# Fitting a minibinder to dual specificity protein phosphatase 14

How does a small helical protein cover a greasy patch that has charged residues around its edge? That is the problem posed by this site on the tyrosine-protein phosphatase domain of mouse dual specificity protein phosphatase 14. Leucines and aromatic rings, which benefit from burial, lie beside arginines and a glutamate, which need water or a polar partner.

The target sequence: GIAQITSSLFLGRASVASNWHLLQARGITCVINATIEIPNFNWPQFEYVKVPLADIPHAPIRLYFDTVADKIHSVSKKHGATLVHCAAGVSRSATLCIAYLMKFHNLCLLEAYNWVKARRPVIRPNLGFWRQLIDYESQLFG

The starting design, a 70-residue minibinder: SKYEELAALLLKILSIQFGPEDGVELVREFIRTHPERFRRAAEEGSLDKADRILNALIAMGRRRERERRQ

Folding the sequences together gives this model.
Amino acid sequence: GIAQITSSLFLGRASVASNWHLLQARGITCVINATIEIPNFNWPQFEYVKVPLADIPHAPIRLYFDTVADKIHSVSKKHGATLVHCAAGVSRSATLCIAYLMKFHNLCLLEAYNWVKARRPVIRPNLGFWRQLIDYESQLFG
Amino acid sequence: SKYEELAALLLKILSIQFGPEDGVELVREFIRTHPERFRRAAEEGSLDKADRILNALIAMGRRRERERRQ
Repeated sequence: GIAQITSSLFLGRASVASNWHLLQARGITCVINATIEIPNFNWPQFEYVKVPLADIPHAPIRLYFDTVADKIHSVSKKHGATLVHCAAGVSRSATLCIAYLMKFHNLCLLEAYNWVKARRPVIRPNLGFWRQLIDYESQLFG
Repeated sequence: SKYEELAALLLKILSIQFGPEDGVELVREFIRTHPERFRRAAEEGSLDKADRILNALIAMGRRRERERRQ
């Protein structure tokens, strides 16, 4: 179900977001929903961010890399924690977590992917998301 | 060429996932066994077809990892 990526960042499938007790137990204060197809629960104790993406190669996930990474970082600075989820927790949400690690933990794409993969072995960004991550690496470090 | 661009992209992705040696072997094996499927995905610029090729390559790579563990 849920993977802890950093002390303040969690990655999971949509069913994790429906478990408010789990969210509270993990200290999650922000839920980033990286889907177009799944509505937010909008419970009042959590801040919700909707990133309306489909898991298809031409979905423009790169447009959200900075915004989402900045939000995760901001929540962490305020001593909260963020759940990033999509439907299965393997492509959209995984890609956003990788981008965050590149931006704020100075990991190259290889290192960021391996970090997330070690903690959630089922991740599998689609080809278009891989291409957008490669471009983001060049933007950050080239 | 579009062919070379798709090959380079897949090689980079699979090298990240399986290491550079296995990544090269996976891409070469797919091109050897499915040359027309590869050419068509590249020439058409079809991200959907290219993504399906990536999924097939990942499945091949996972099988190789299982075989190494015996």

Every structure and binding change here comes from a model's assessment of each variant, not from measurement. In each round, a script makes one or more swaps in the parent, the best design so far.

At the start, binder helix 1 lies across the target's L109, L110, Y113 and W130 and reaches its L127, R131, I134 and E137. Binder helix 4 also meets target L127, along with the target loop residues P57, H58 and R124.

## The two contact helices

Round 1 makes two swaps in helix 4: A to Y at position 50 and N to Y at position 55. In the parent, A50 rests against target L127, while N55 only grazes target R124. The variant's predicted affinity falls sharply, and the parent stays. The model cannot place this binder with confidence, so its contacts are unreliable. Two large rings may crowd the space that smaller residues occupied, though neither can be blamed individually.

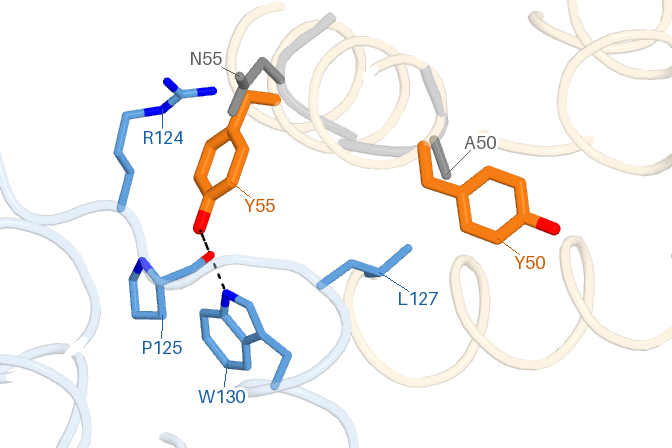
A to Y at position 50 and N to Y at position 55 near target R124, L127 and W130, with the old binder laid onto the new pose (old side chains gray, new ones orange, target residues blue). Dashes in these pictures mark polar contacts in a single prediction; the text counts only contacts that most of the models share.

Round 2 tries K to R at position 12 in helix 1, where the lysine leans on target I134 and forms a salt bridge with target E137. Affinity is estimated to be close to the parent's, and the swap is not kept. Arginine makes both of the same contacts, although binder Q17 slips off target W130. Both side chains offer a hydrocarbon stem and a positive tip, which probably lets either do this job.

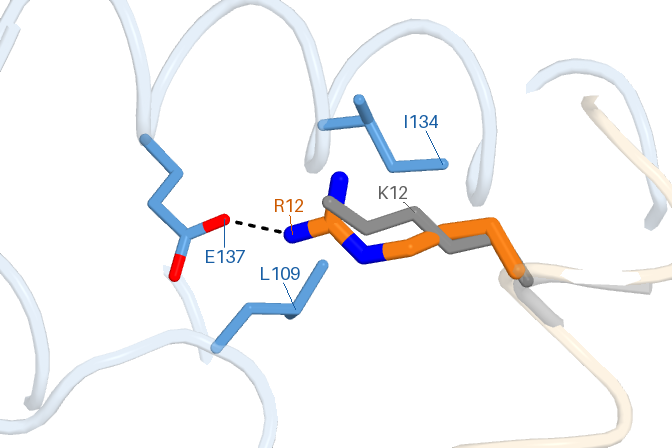
K to R at position 12, beside target L109, I134 and E137.

Round 3 combines K to R at position 12 with Q to M at position 17 and D to I at position 48. The parent's K12 meets target I134 and E137, its Q17 lies against target Y113 and W130, and its D48, in helix 4, just brushes target P57. The model suggests that these swaps leave affinity higher than before, and the variant becomes the parent.

Binder R12 preserves the lysine's contacts, M17 sits on the same two rings as the glutamine did, and I48 settles against target P57. Since the arginine alone made little difference, the gain plausibly comes from one or both of the other swaps. Each replaces a polar group, which is costly to pull out of water, with a nonpolar one facing a target ring.

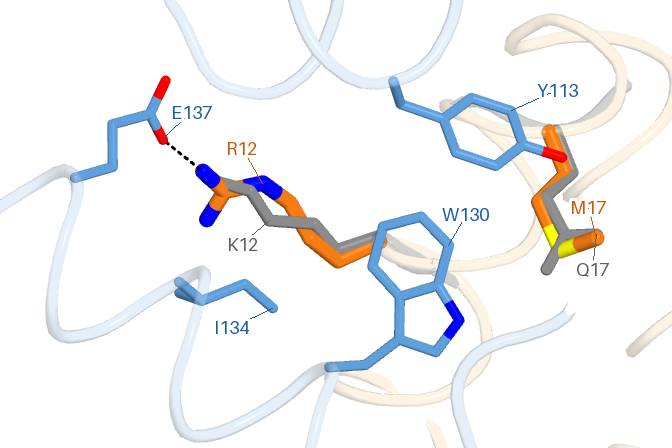
K to R at position 12 and Q to M at position 17, with target Y113, W130, I134 and E137.

## Around the target's W130 and L127

Round 4 changes L to W at position 9 and I to F at position 16, both in helix 1. Binder L9 touches target L127 and R131, and binder I16 nestles among target L109, L110, Y113 and W130. The modelled association is far weaker than the parent's, so both swaps are dropped. No dependable binding arrangement emerges. One or both sites may be too snug for a large, rigid ring, however hydrophobic it is.

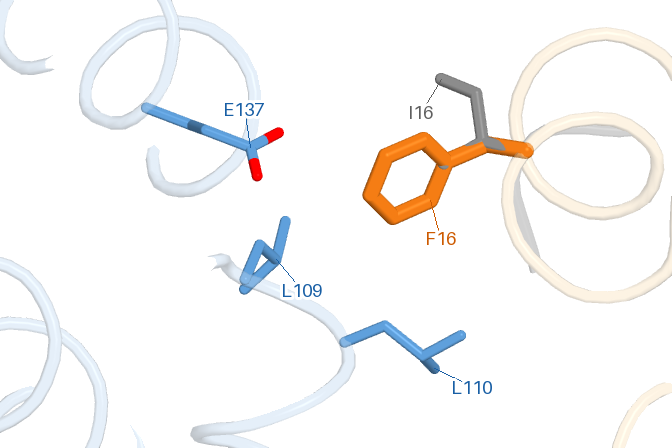
I to F at position 16 near target L109, L110 and E137, with the old binder laid onto the new pose.

Round 5 swaps L to D at position 9, D to L at position 51 and L to N at position 54. All three original residues touch target L127. Binder L9 also meets target R131, while binder D51 rests on target P57 and hydrogen bonds to the backbone of target L127. Predicted binding is greatly diminished, and the parent stands.

The binder's placement becomes uncertain, so any explanation rests on chemistry alone. Two leucines around target L127 turn polar, while position 51 loses a side chain able to hydrogen bond. Any of these changes could contribute.

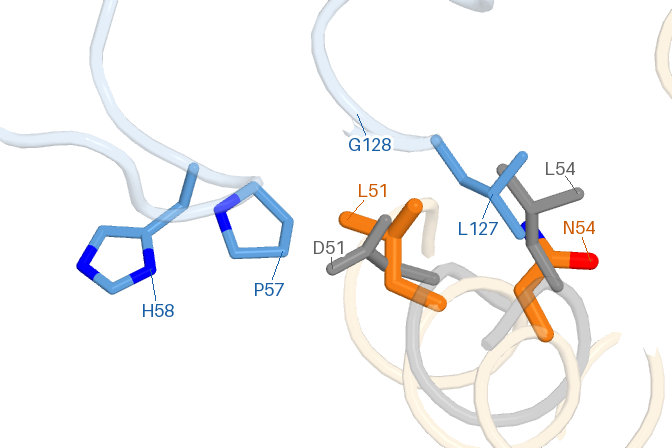
D to L at position 51 and L to N at position 54 near target P57, H58 and L127, with the old binder laid onto the new pose.

Round 6 makes a single swap, D to N at position 51, replacing the aspartate that touches target P57 and L127 and bonds to the latter's backbone. This binder is a stronger predicted hit and takes over as parent.

Asparagine keeps all those contacts. Farther along helix 4, binder R62 gains a hydrogen bond to the backbone of target I123, though it also comes near the similarly charged target R124. A likely reason for the gain is that a neutral amide is easier to bury beside proline and leucine than a carboxylate, while offering nearly the same shape and still making a hydrogen bond.

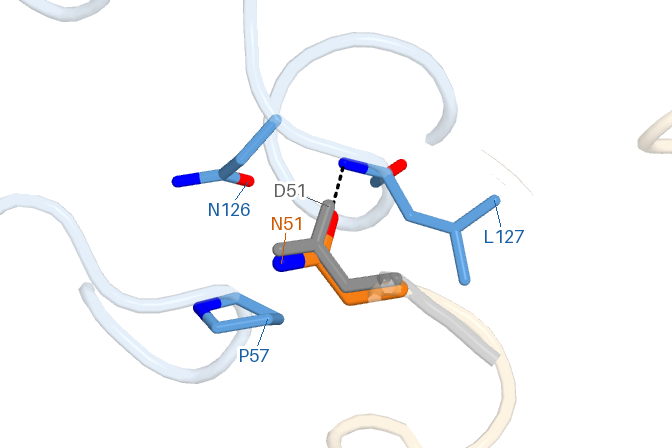
D to N at position 51, beside target P57, N126 and L127.

## Helix 4 and the target's R124 loop

Round 7 tries I to T at position 58, where the parent's isoleucine has only glancing contact with target R124. Predicted affinity is maintained, and the parent is unchanged. Threonine sits more fully against that arginine, and binder E65 gains a salt bridge to target K117, but binder N55 loses its hydrogen bond to target R124. These shifts may roughly cancel.

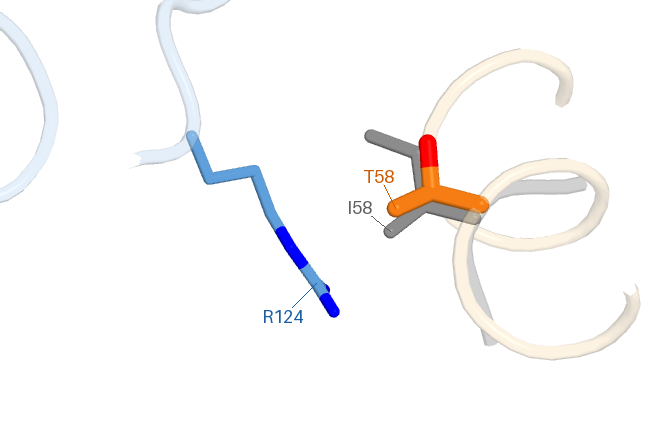
I to T at position 58, next to target R124.

Round 8 swaps R to E at position 62. The parent's arginine hydrogen bonds to the backbone of target I123 and sits near the positive charge of target R124. Affinity is estimated to be about the same as the parent's, and the swap is set aside.

The glutamate has no lasting target contact, and binder N55 now lies against target R124, trading its earlier hydrogen bond for one involving backbone. Giving up both a hydrogen bond and a charge repulsion at position 62 may be an even exchange.

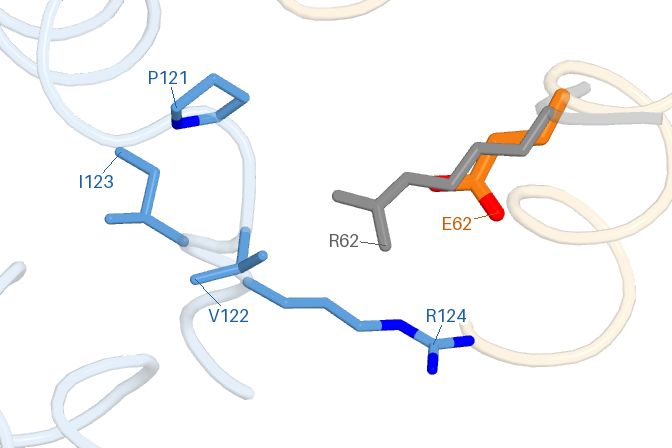
R to E at position 62, with target P121, V122, I123 and R124.

Round 9 makes three swaps along helix 4: I to L at position 48, L to I at position 54 and R to W at position 62. In this parent, I48 touches target H58, L54 touches target L127, and R62 bonds to the backbone of target I123. The model suggests that the trio leaves affinity far lower than before, and it is discarded.

Binder L48 meets target P57, I54 still meets target L127, and W62 lies on target V122 and R124. Binder N55 again switches to a backbone hydrogen bond with target R124. These contacts do not explain so large a loss, especially as round 8 gave up the bond to target I123 at no clear cost. Altered branching or the tryptophan's bulk may spoil the fit.

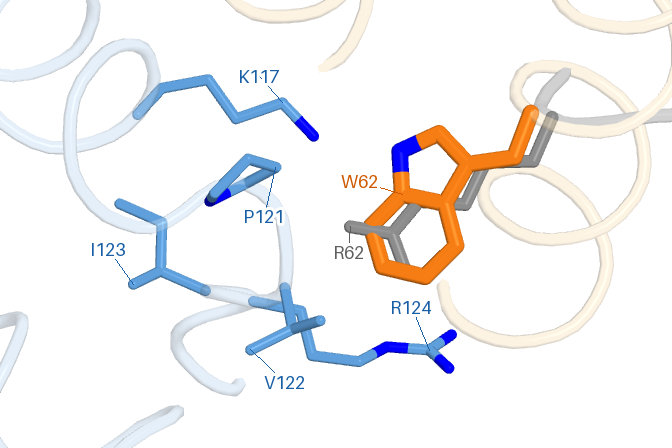
R to W at position 62, with target K117 and P121 through R124.

Round 10 pairs V to E at position 24 with R to E at position 62. Binder V24, in helix 2, has no regular contact with the target, while R62 bonds to the backbone of target I123 near target R124. Computed binding is slightly stronger than the parent's, and both swaps carry forward.

Neither glutamate holds on to the target. Comparison with round 8 points to position 24, alone or together with 62, but no contact accounts for the small gain. A more negative binder might suit the site's arginines.

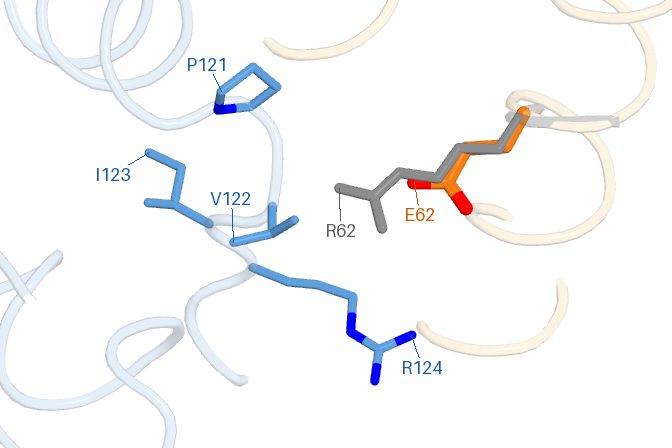
R to E at position 62, alongside target P121 through R124.

## Outside the contact face

Round 11 changes F to Y at position 30, a helix 2 residue with no persistent target contact. Predicted binding is preserved, and the parent stays. Tyrosine also remains off the target, though binder I48 picks up contact with target H58. The added hydroxyl is probably too remote to matter.

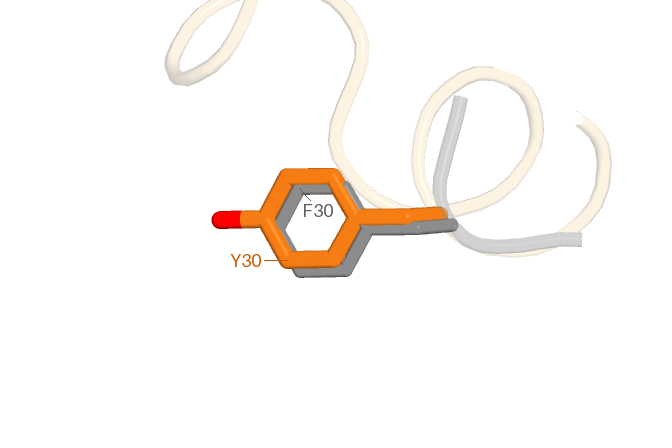
F to Y at position 30, with no target residue close enough to draw.

Round 12 tries R to E at position 63, a helix 4 residue that does not steadily engage the target. The result is a comparable predicted hit and is not adopted. The glutamate finds no target partner either, and the outcome suggests that extra negative charge is no general route to improvement.

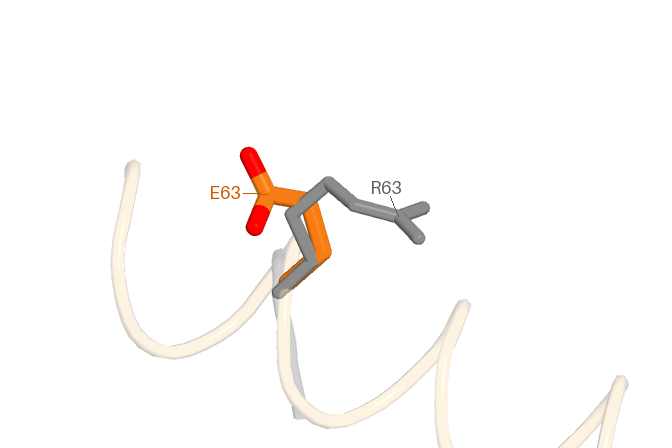
R to E at position 63, with no target residue in drawing range.

## Along helix 1 and across to position 47

Round 13 swaps R to H at position 12, I to R at position 16 and L to Q at position 47. Binder R12 touches target I134 and pairs with target E137, I16 sits among target L109, L110, Y113 and W130, and L47, in helix 4, covers target P57 and H58. Predicted affinity drops steeply, and the parent is retained.

The model finds no convincing way to seat this variant. Putting a charge into the hydrophobic cluster is a plausible cause. However, the shorter, mostly neutral histidine could also forfeit the salt bridge, and glutamine makes position 47 polar, so the effects cannot be separated.

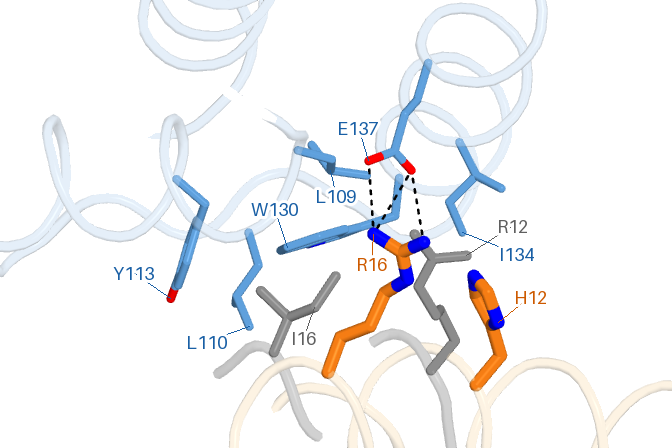
I to R at position 16 and R to H at position 12, with target L109, L110, Y113, W130, I134 and E137.

Round 14 changes K to L at position 2, at the start of helix 1, where the lysine makes no sustained target contact. Affinity is estimated to be near the parent's, and the swap is not kept. Leucine stays clear of the target too, which likely explains the flat result. Binder R12 loses its salt bridge to target E137, hinting that this pairing is not essential.

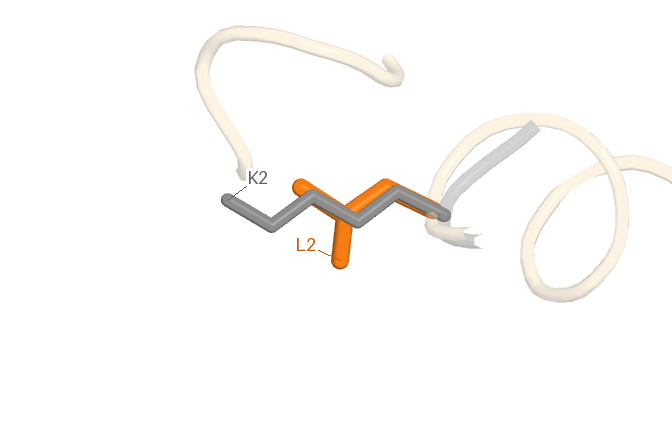
K to L at position 2, with no target residue near enough to show.

Round 15 tries I to M at position 13, where the helix 1 isoleucine presses against target W130. The model suggests that this leaves affinity lower than before, so isoleucine stays. Methionine reaches both target W130 and L127, and binder A50 gains contact with target L127, so lost contacts do not explain the decline. Perhaps compact isoleucine fits the ring better, or the flexible methionine costs more to hold still.

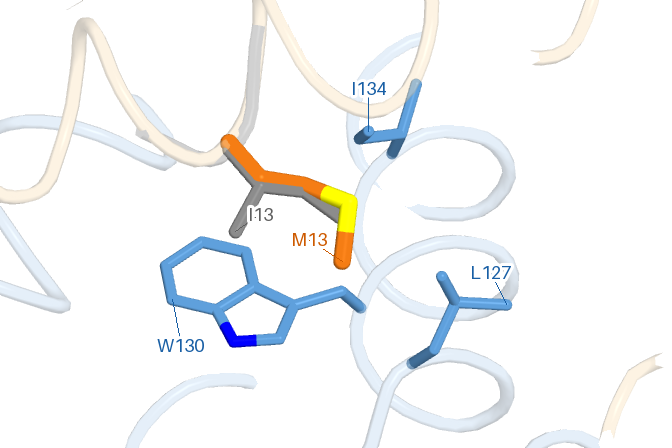
I to M at position 13, beside target L127, W130 and I134.

## The whole interface

The best design overall comes from round 10 and is predicted to bind far better than the start. It carries K to R at position 12, Q to M at 17, V to E at 24, D to I at 48, D to N at 51 and R to E at 62.

Its sequence: SKYEELAALLLRILSIMFGPEDGEELVREFIRTHPERFRRAAEEGSLIKANRILNALIAMGERRERERRQ

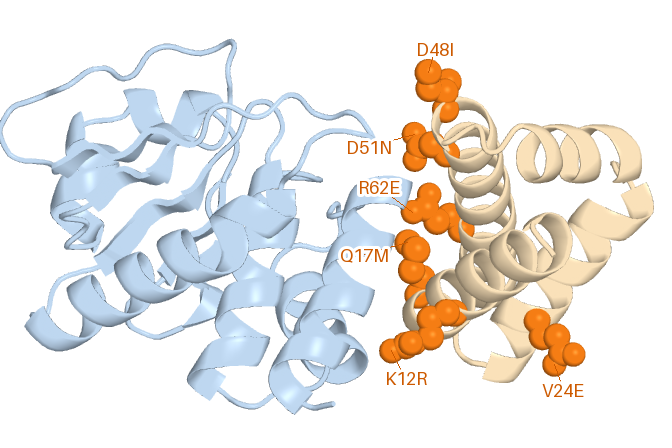
The final complex, with the target pale blue, the binder pale orange and side chains that differ from the start as orange spheres.

On binder helix 1, the predictions favor medium-sized nonpolar side chains: L9 against target L127 and R131, I13 on target W130, I16 among target L109, L110, Y113 and W130, and M17 on those last two rings. At binder position 12, either lysine or arginine suits target I134 and E137.

On helix 4, they favor L47 over target P57 and H58, L54 against target L127, and a neutral hydrogen-bonding side chain at position 51, where asparagine gives the only gain from a single swap. Binder position 58 accepts isoleucine or threonine beside target R124, and position 62 needs no target contact. Binder I48 arrives in an improved variant but is not among the final design's steady contacts.

The predictions disfavor methionine at position 13. They weigh heavily against combinations that bring large aromatic rings into the contact face or put charged and polar groups in place of its leucines and isoleucines, although those warnings apply to groups of swaps. Overall, the modelled site prefers a closely fitted aliphatic surface, with an uncharged amide meeting the backbone of target L127.